Target, dTDP-4-dehydrorhamnose 3,5-epimerase: MNIHSTALRGVAIVATQPFADRRGAFSRFFCKDELAAIIGNRDIVQINHSRTSMVGAVRGLHYQLPPHAEMKLVRCIRGRVWDVAVDLRAGSPTFLHWHAEELTPDNARMLVIPEGCAHGFQVLEAESELLYLHTAYYTPAAEGGLRHDEPRLGIAWPLPVADLSARDRHHPPLNADYSGMTV

Starting design, a 92-residue minibinder: MTKKQEELYKELEKLGDKYQKEYEKLYKEIKKEYPKLAKEVKEEIEELMSPFDEYLEFVEKGLPEQNIEALLENAKYAPLWFKEEIKEKLEQ

Predicted complex (target, then binder):
């Protein structure tokens, strides 16, 4: 596995190298040893799978607050998504900046989203499926979100936004003095 | 706790009391009119109330004020989107 940094500290791309022949392909999704530099002493405590049906659908942007903050490793196992991390860390030089990656089964990329960043994605191909590796348990008490169209983010969604959940339509707006999350 | 953290804690407690009553009323209406949804609605209400139950511990542990403020702001929006979510389920 190869780890590539982004402009957002701790937001990284893991490029996996499938072993492929005429019979098929084999991919390593997770290796604690190969990923040690990015995951450190964190444990993967949950793995989740999602399927999102509609092209243009947006999910997010979601985060969990301390002491339940999480790192996510996100991989597309079917279809195609545009996957986004947003820096919400107080004092970060890239505060409110975002980074996006196209994720497909074929490009074999994972996006790493550290604590203090929000995550979202847009479906580019119908019936896209994501696999999430989480370093913290789902904790509704600590959940928060940002709107996909929050003016202070300026996320350049590749398609017209569609199929938002009620929750994702009603995330709190950021006020002028929002200074981020302390992680 | 700082004075600001104490104020945020009291606000969470007050909002929790208000939302408990609001969600109980909604649950009773759903249980009466749409009993097939009652279990799912009750479970979701328990999740929506968890910020108020668990944040007492978090406030007592001295969480940074901006993190407590974020929890409060997100909790304030939950009744709005939850009612809309229920409406959407009923229309499907």

The site is largely made of loops and short helices. The binder's second helix lies against target P67, P140 and A141. Its third helix runs from the target's C-terminal tail, past Y63 and L65, to the stretch from A166 to P173. All structures and binding effects here are computed, not measured in experiments.

## Round 1: E47L

Is E47L, in the binder's second helix, deleterious to binding?

Prediction: Yes, deleterious. Leucine touches target P140 as glutamate does, while binder S50 loses its hold on target A141. Removing the charge brings no new contact, but the cause of the decline is unclear. E47 stays.

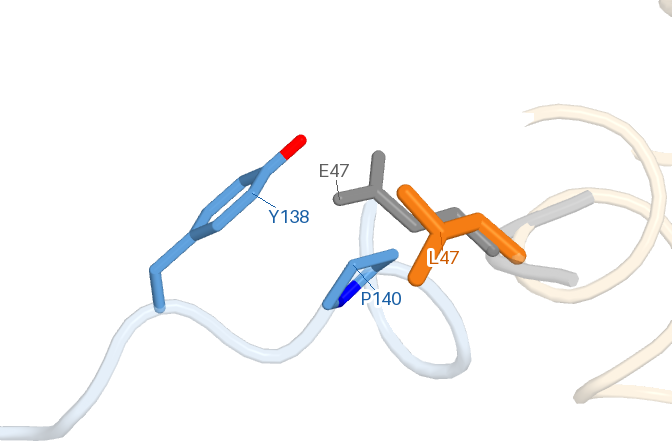
E47L near target Y138 and P140, with the old side chain gray, the new one orange and target residues blue. Throughout, dashed lines are the polar contacts of just the one model drawn; the discussion ignores those that don't recur across predictions.

## Round 2: A70I

Can A70I, in the third helix, be regarded as beneficial for engaging the target?

Prediction: Yes, it is beneficial. Alanine reaches only target L65, whereas isoleucine also meets Y63, Y178 and M181. Filling this hydrophobic pocket probably outweighs binder N74's lost contacts with target G144, G145 and P172. A70I is carried forward.

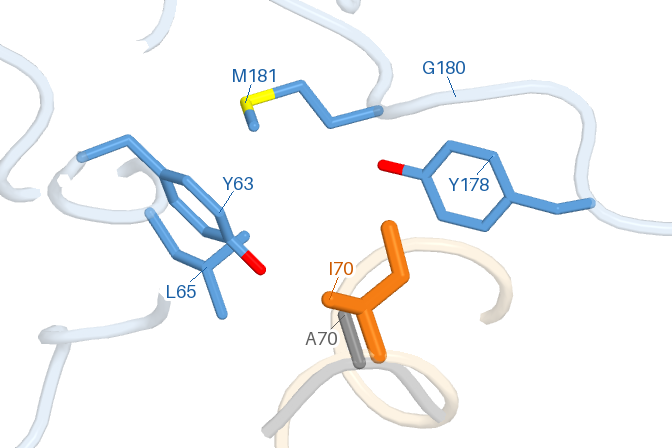
A70I among target Y63, L65, Y178 and M181.

## Round 3: Q66N

Does Q66N, near the start of the third helix, hurt or help binding?

Prediction: Neither. Glutamine hydrogen-bonds to target S179 and the G180 backbone. The shorter asparagine keeps the G180 bond and trades S179 for T182, apparently an even exchange. Q66 stays for now.

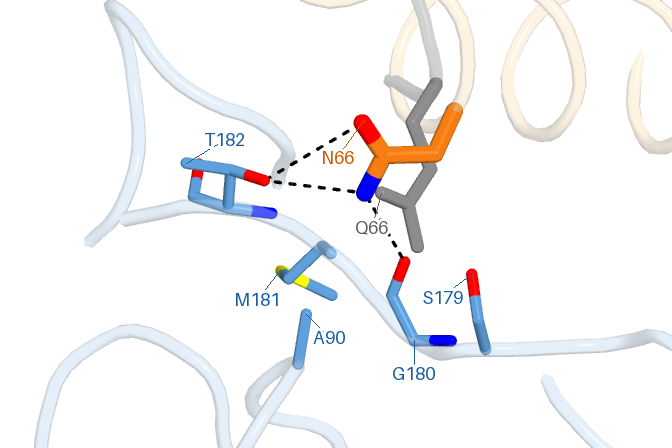
Q66N beside target S179, G180 and T182.

## Round 4: A78K

Is A78K, in the third helix, affinity-enhancing, affinity-reducing or affinity-neutral?

Prediction: Affinity-reducing. Alanine has no lasting target contact, while lysine hydrogen-bonds to the backbone of target P140, and binder Y77 gains contact with target H170. These gains do not explain the decline. The change is set aside.

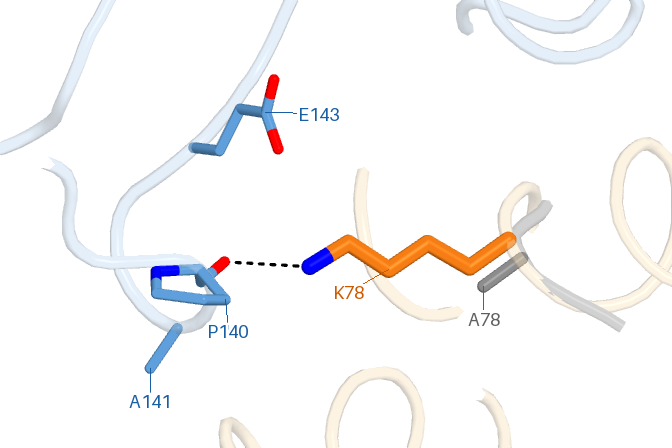
A78K near target P140, A141 and E143.

## Round 5: Y55M and Q66N

Would Y55M in the second helix, together with Q66N, disrupt binding?

Prediction: No, the pair enhances binding. Methionine keeps tyrosine's contact with target A141 but gives up A142 and a hydrogen bond to the P66 backbone. Binder N66 again bonds to target G180 and T182. Elsewhere, binder P51 gains target P140 and binder N74 regains G144 and G145, while binder E47 and S50 lose their contacts.

Since Q66N alone is neutral, Y55M is the likelier source of the gain, perhaps because a slimmer, flexible side chain lets the helices settle better. Both are carried forward.

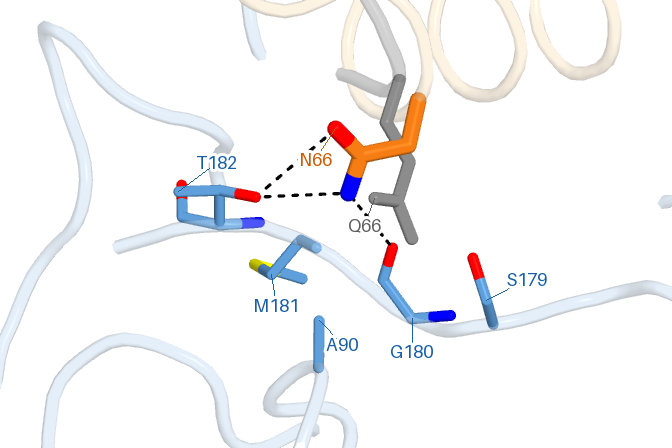
Q66N with target S179, G180 and T182.

## Round 6: L80Q, E85A and E88R

How would L80Q, E85A and E88R, late in the third helix, alter engagement with the target?

Prediction: They weaken it greatly, and the binder can no longer be placed reliably. In the best design so far, L80 rests against target H170, E85 grazes A166, and E88 forms a salt bridge with R169. Arginine at 88 could turn that attraction into repulsion, but no single change can be blamed. None is kept.

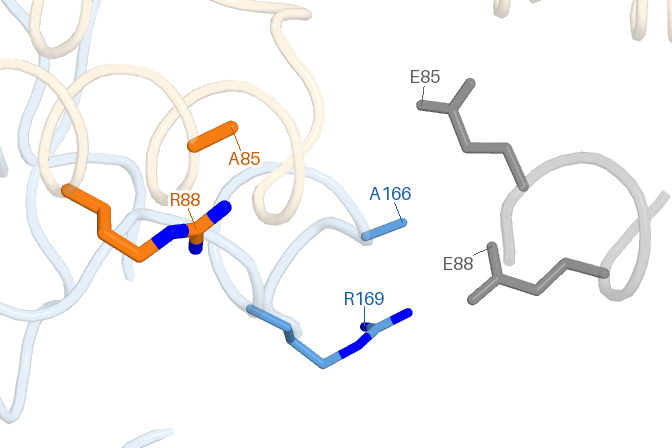
E88R and E85A near target A166 and R169, with the variant overlaid on the earlier design's pose.

## Round 7: F58L

Is F58L, in the second helix, deleterious to binding?

Prediction: No, it is neutral. Phenylalanine spans target P67, H68, A141 and A142, and leucine retains only P67. Binder N74 loses its bond to target G145, but binder E54 gains one to target H68, which may compensate. F58 stays.

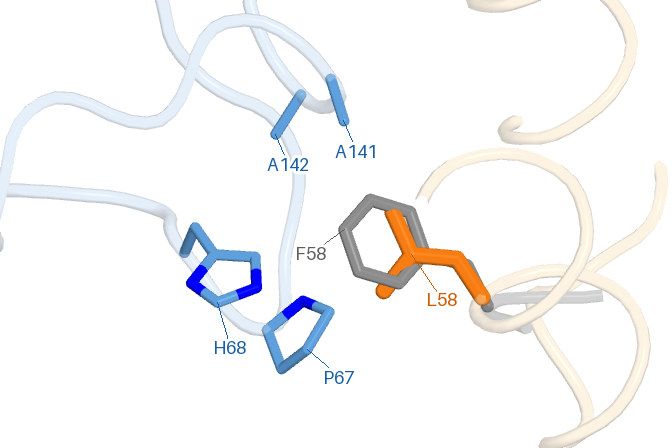
F58L beside target P67, H68, A141 and A142.

## Round 8: P64A, L71S and Y77F

Can P64A in the loop, with L71S and Y77F in the third helix, be regarded as beneficial?

Prediction: No, they are highly detrimental, leaving no dependable bound arrangement. Beforehand, binder P64 touches target T182, L71 meets target L65, and Y77 lies along target H170, P172 and P173. The changes remove a rigid loop residue, a hydrophobic contact and a hydroxyl, and their effects cannot be separated. All are dropped.

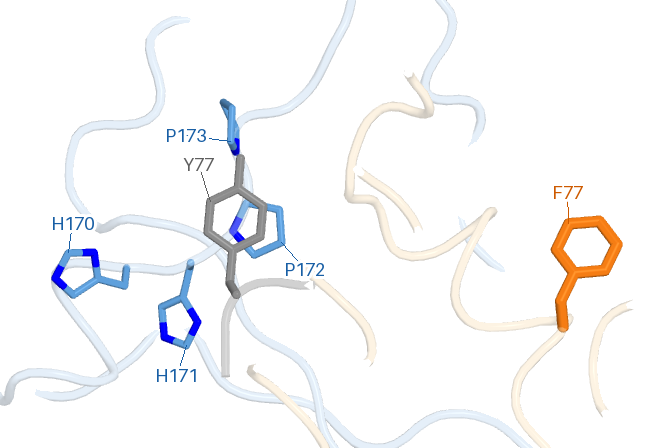
Y77F near target H170, P172 and P173, with the variant overlaid on the earlier design's pose.

## Round 9: M55A, I70V and Y77G

Do M55A, I70V and Y77G, across the second and third helices, hurt or help binding?

Prediction: They hurt badly. A55 and G77 make no lasting target contact, and V70 keeps target Y63 and L65 but falls short of Y178 and M181. Binder P51 and F58 also lose contacts around target P140 to A142. Every side chain shrinks, and glycine can destabilize a helix, so lost packing is a plausible shared cause. None is kept.

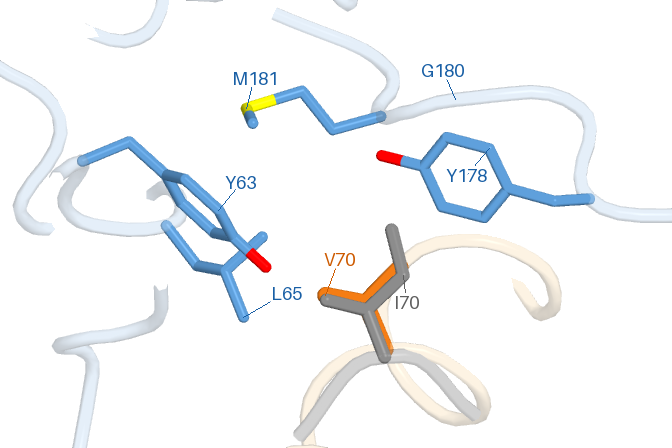
I70V among target Y63, L65, Y178 and M181.

## Round 10: E73Q

Is E73Q, in the third helix, affinity-enhancing, affinity-reducing or affinity-neutral?

Prediction: Affinity-neutral. Both side chains lie against target P172, suggesting that this contact needs no charge. Binder N74 loses its bond to target G145 at no evident cost. E73 stays.

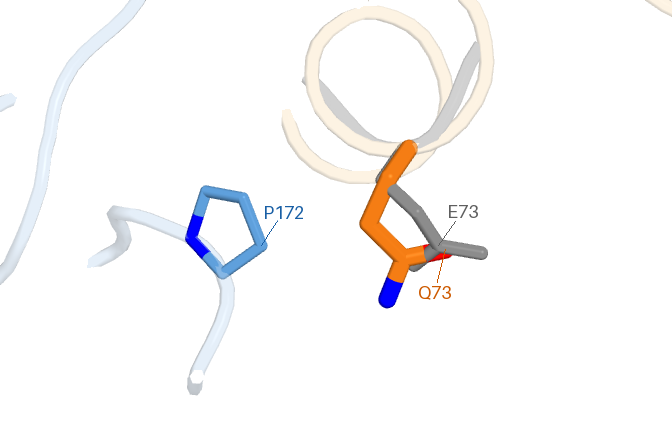
E73Q beside target P172.

## Round 11: E73D

Would E73D, at the same position, disrupt binding?

Prediction: No, binding looks undisturbed. The shorter aspartate still reaches target P172, although binder L71 loses touch with target L65. Position 73 seems tolerant of modest differences in length as well as charge. E73 again stays.

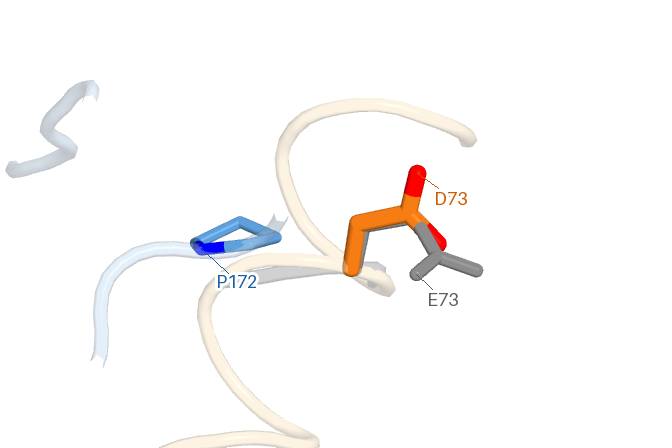
E73D beside target P172.

## Round 12: Y19Q, P51Q and A78K

How would Y19Q, P51Q and A78K, one in each helix, alter engagement with the target?

Prediction: They strengthen it. Neither residue at 19 holds a target contact. Q51 keeps proline's contacts with target P140 and A141, and K78 bonds to the P140 backbone. Binder L63 gains target P66, while binder N74 loses its bond to target G145.

Replacing proline may relieve strain in the second helix, but no change is isolated. K78 makes the same bond in round 4, where predicted binding falls, so its value may depend on its surroundings. All three are carried forward.

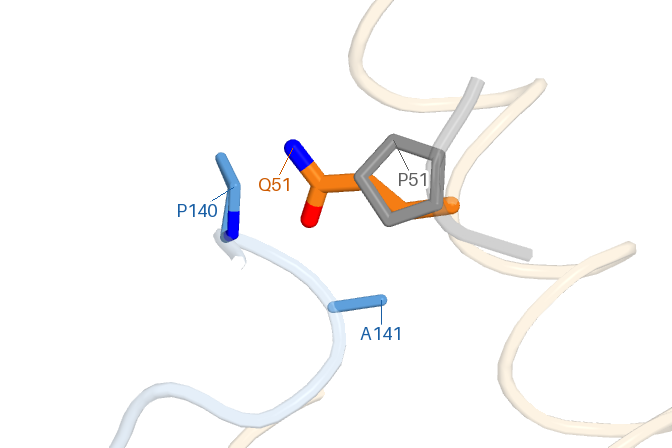
P51Q beside target P140 and A141.

## Round 13: K36E

Is K36E, in the second helix, deleterious to binding?

Prediction: No, it is neutral. Neither side chain has a lasting target contact, which probably explains why reversing the charge matters so little. K36 stays.

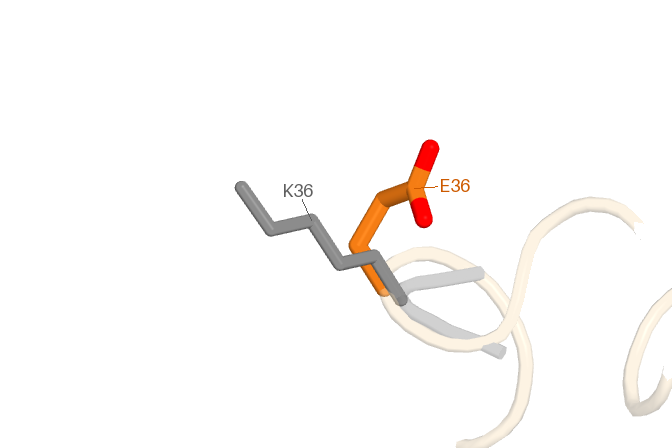
K36E, with no target residue close enough to draw.

## Round 14: F58M

Can F58M, in the second helix, be regarded as beneficial?

Prediction: No, it is inconsequential. Methionine keeps target P67 and A142 but loses H68 and A141, and binder L63 parts from target P66. As with leucine here, binder E54 gains a hydrogen bond to target H68. An aromatic ring seems optional, though F58 stays.

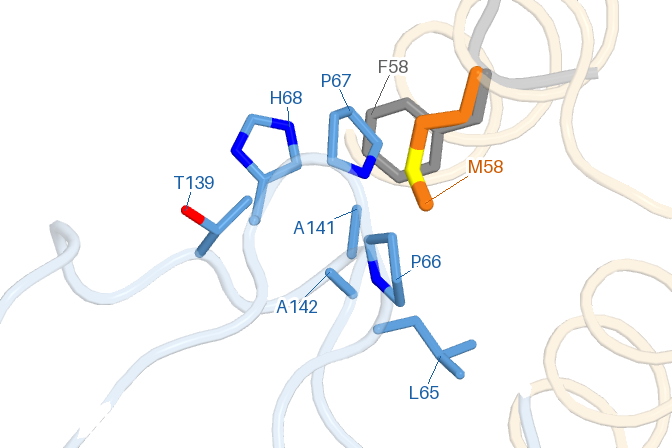
F58M near target P67, H68, A141 and A142.

## Round 15: E44Q and F58M

Do E44Q and F58M, both in the second helix, hurt or help binding?

Prediction: Neither. Position 44 holds no target contact before or after, and M58 meets target P67, H68 and A142 but not A141. Binder L63 loses target P66, and binder E84 loses its salt bridge to target R169, without evident penalty. Neither change is kept.

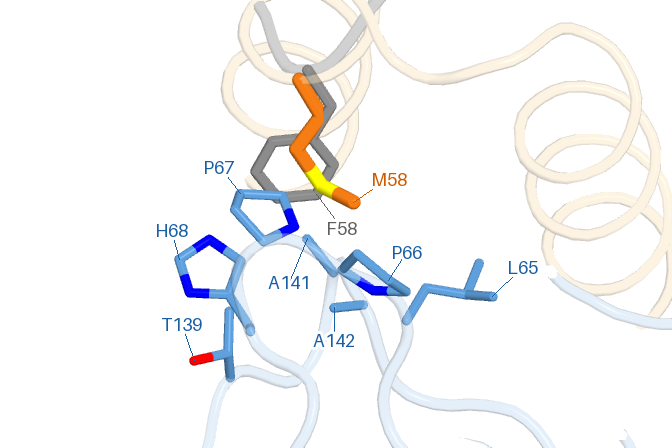
F58M with target P67, H68, A141 and A142.

## The best design

The round 12 design is the best overall, carrying Y19Q, P51Q, Y55M, Q66N, A70I and A78K. Its predicted binding is far better than the starting design's, and its interface is modelled with confidence.

Final sequence: MTKKQEELYKELEKLGDKQQKEYEKLYKEIKKEYPKLAKEVKEEIEELMSQFDEMLEFVEKGLPENNIEILLENAKYKPLWFKEEIKEKLEQ

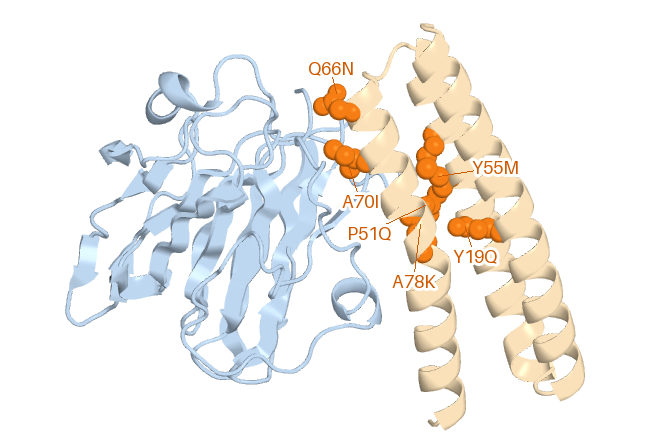
The final complex, with the target pale blue, the binder pale orange and side chains that differ from the start as orange spheres.

## What the target wants

Most clearly, the predictions favor a hydrophobic side chain at binder position 70 large enough to span target Y63, L65, Y178 and M181, as isoleucine does. They favor methionine over tyrosine at 55, beside target A141, and accept phenylalanine, leucine or methionine at 58, against target P67.

The modelled interface also rests on binder L71 against target L65, Y77 against P172 and P173, and L80 and W81 against H170. Polar support comes from binder N66 and N67 at the target's tail, N74 at target Y63, and the acidic E84 and E88 at target R169. Glutamine also serves at 66, and glutamine or aspartate at 73. Q51 and K78 are favored only in combination with Q19.

The predictions argue against leucine at 47, against shrinking 55, 70 and 77 together, and against the combined changes at 64, 71 and 77 or at 80, 85 and 88. An added hydrogen bond does not by itself ensure better predicted binding.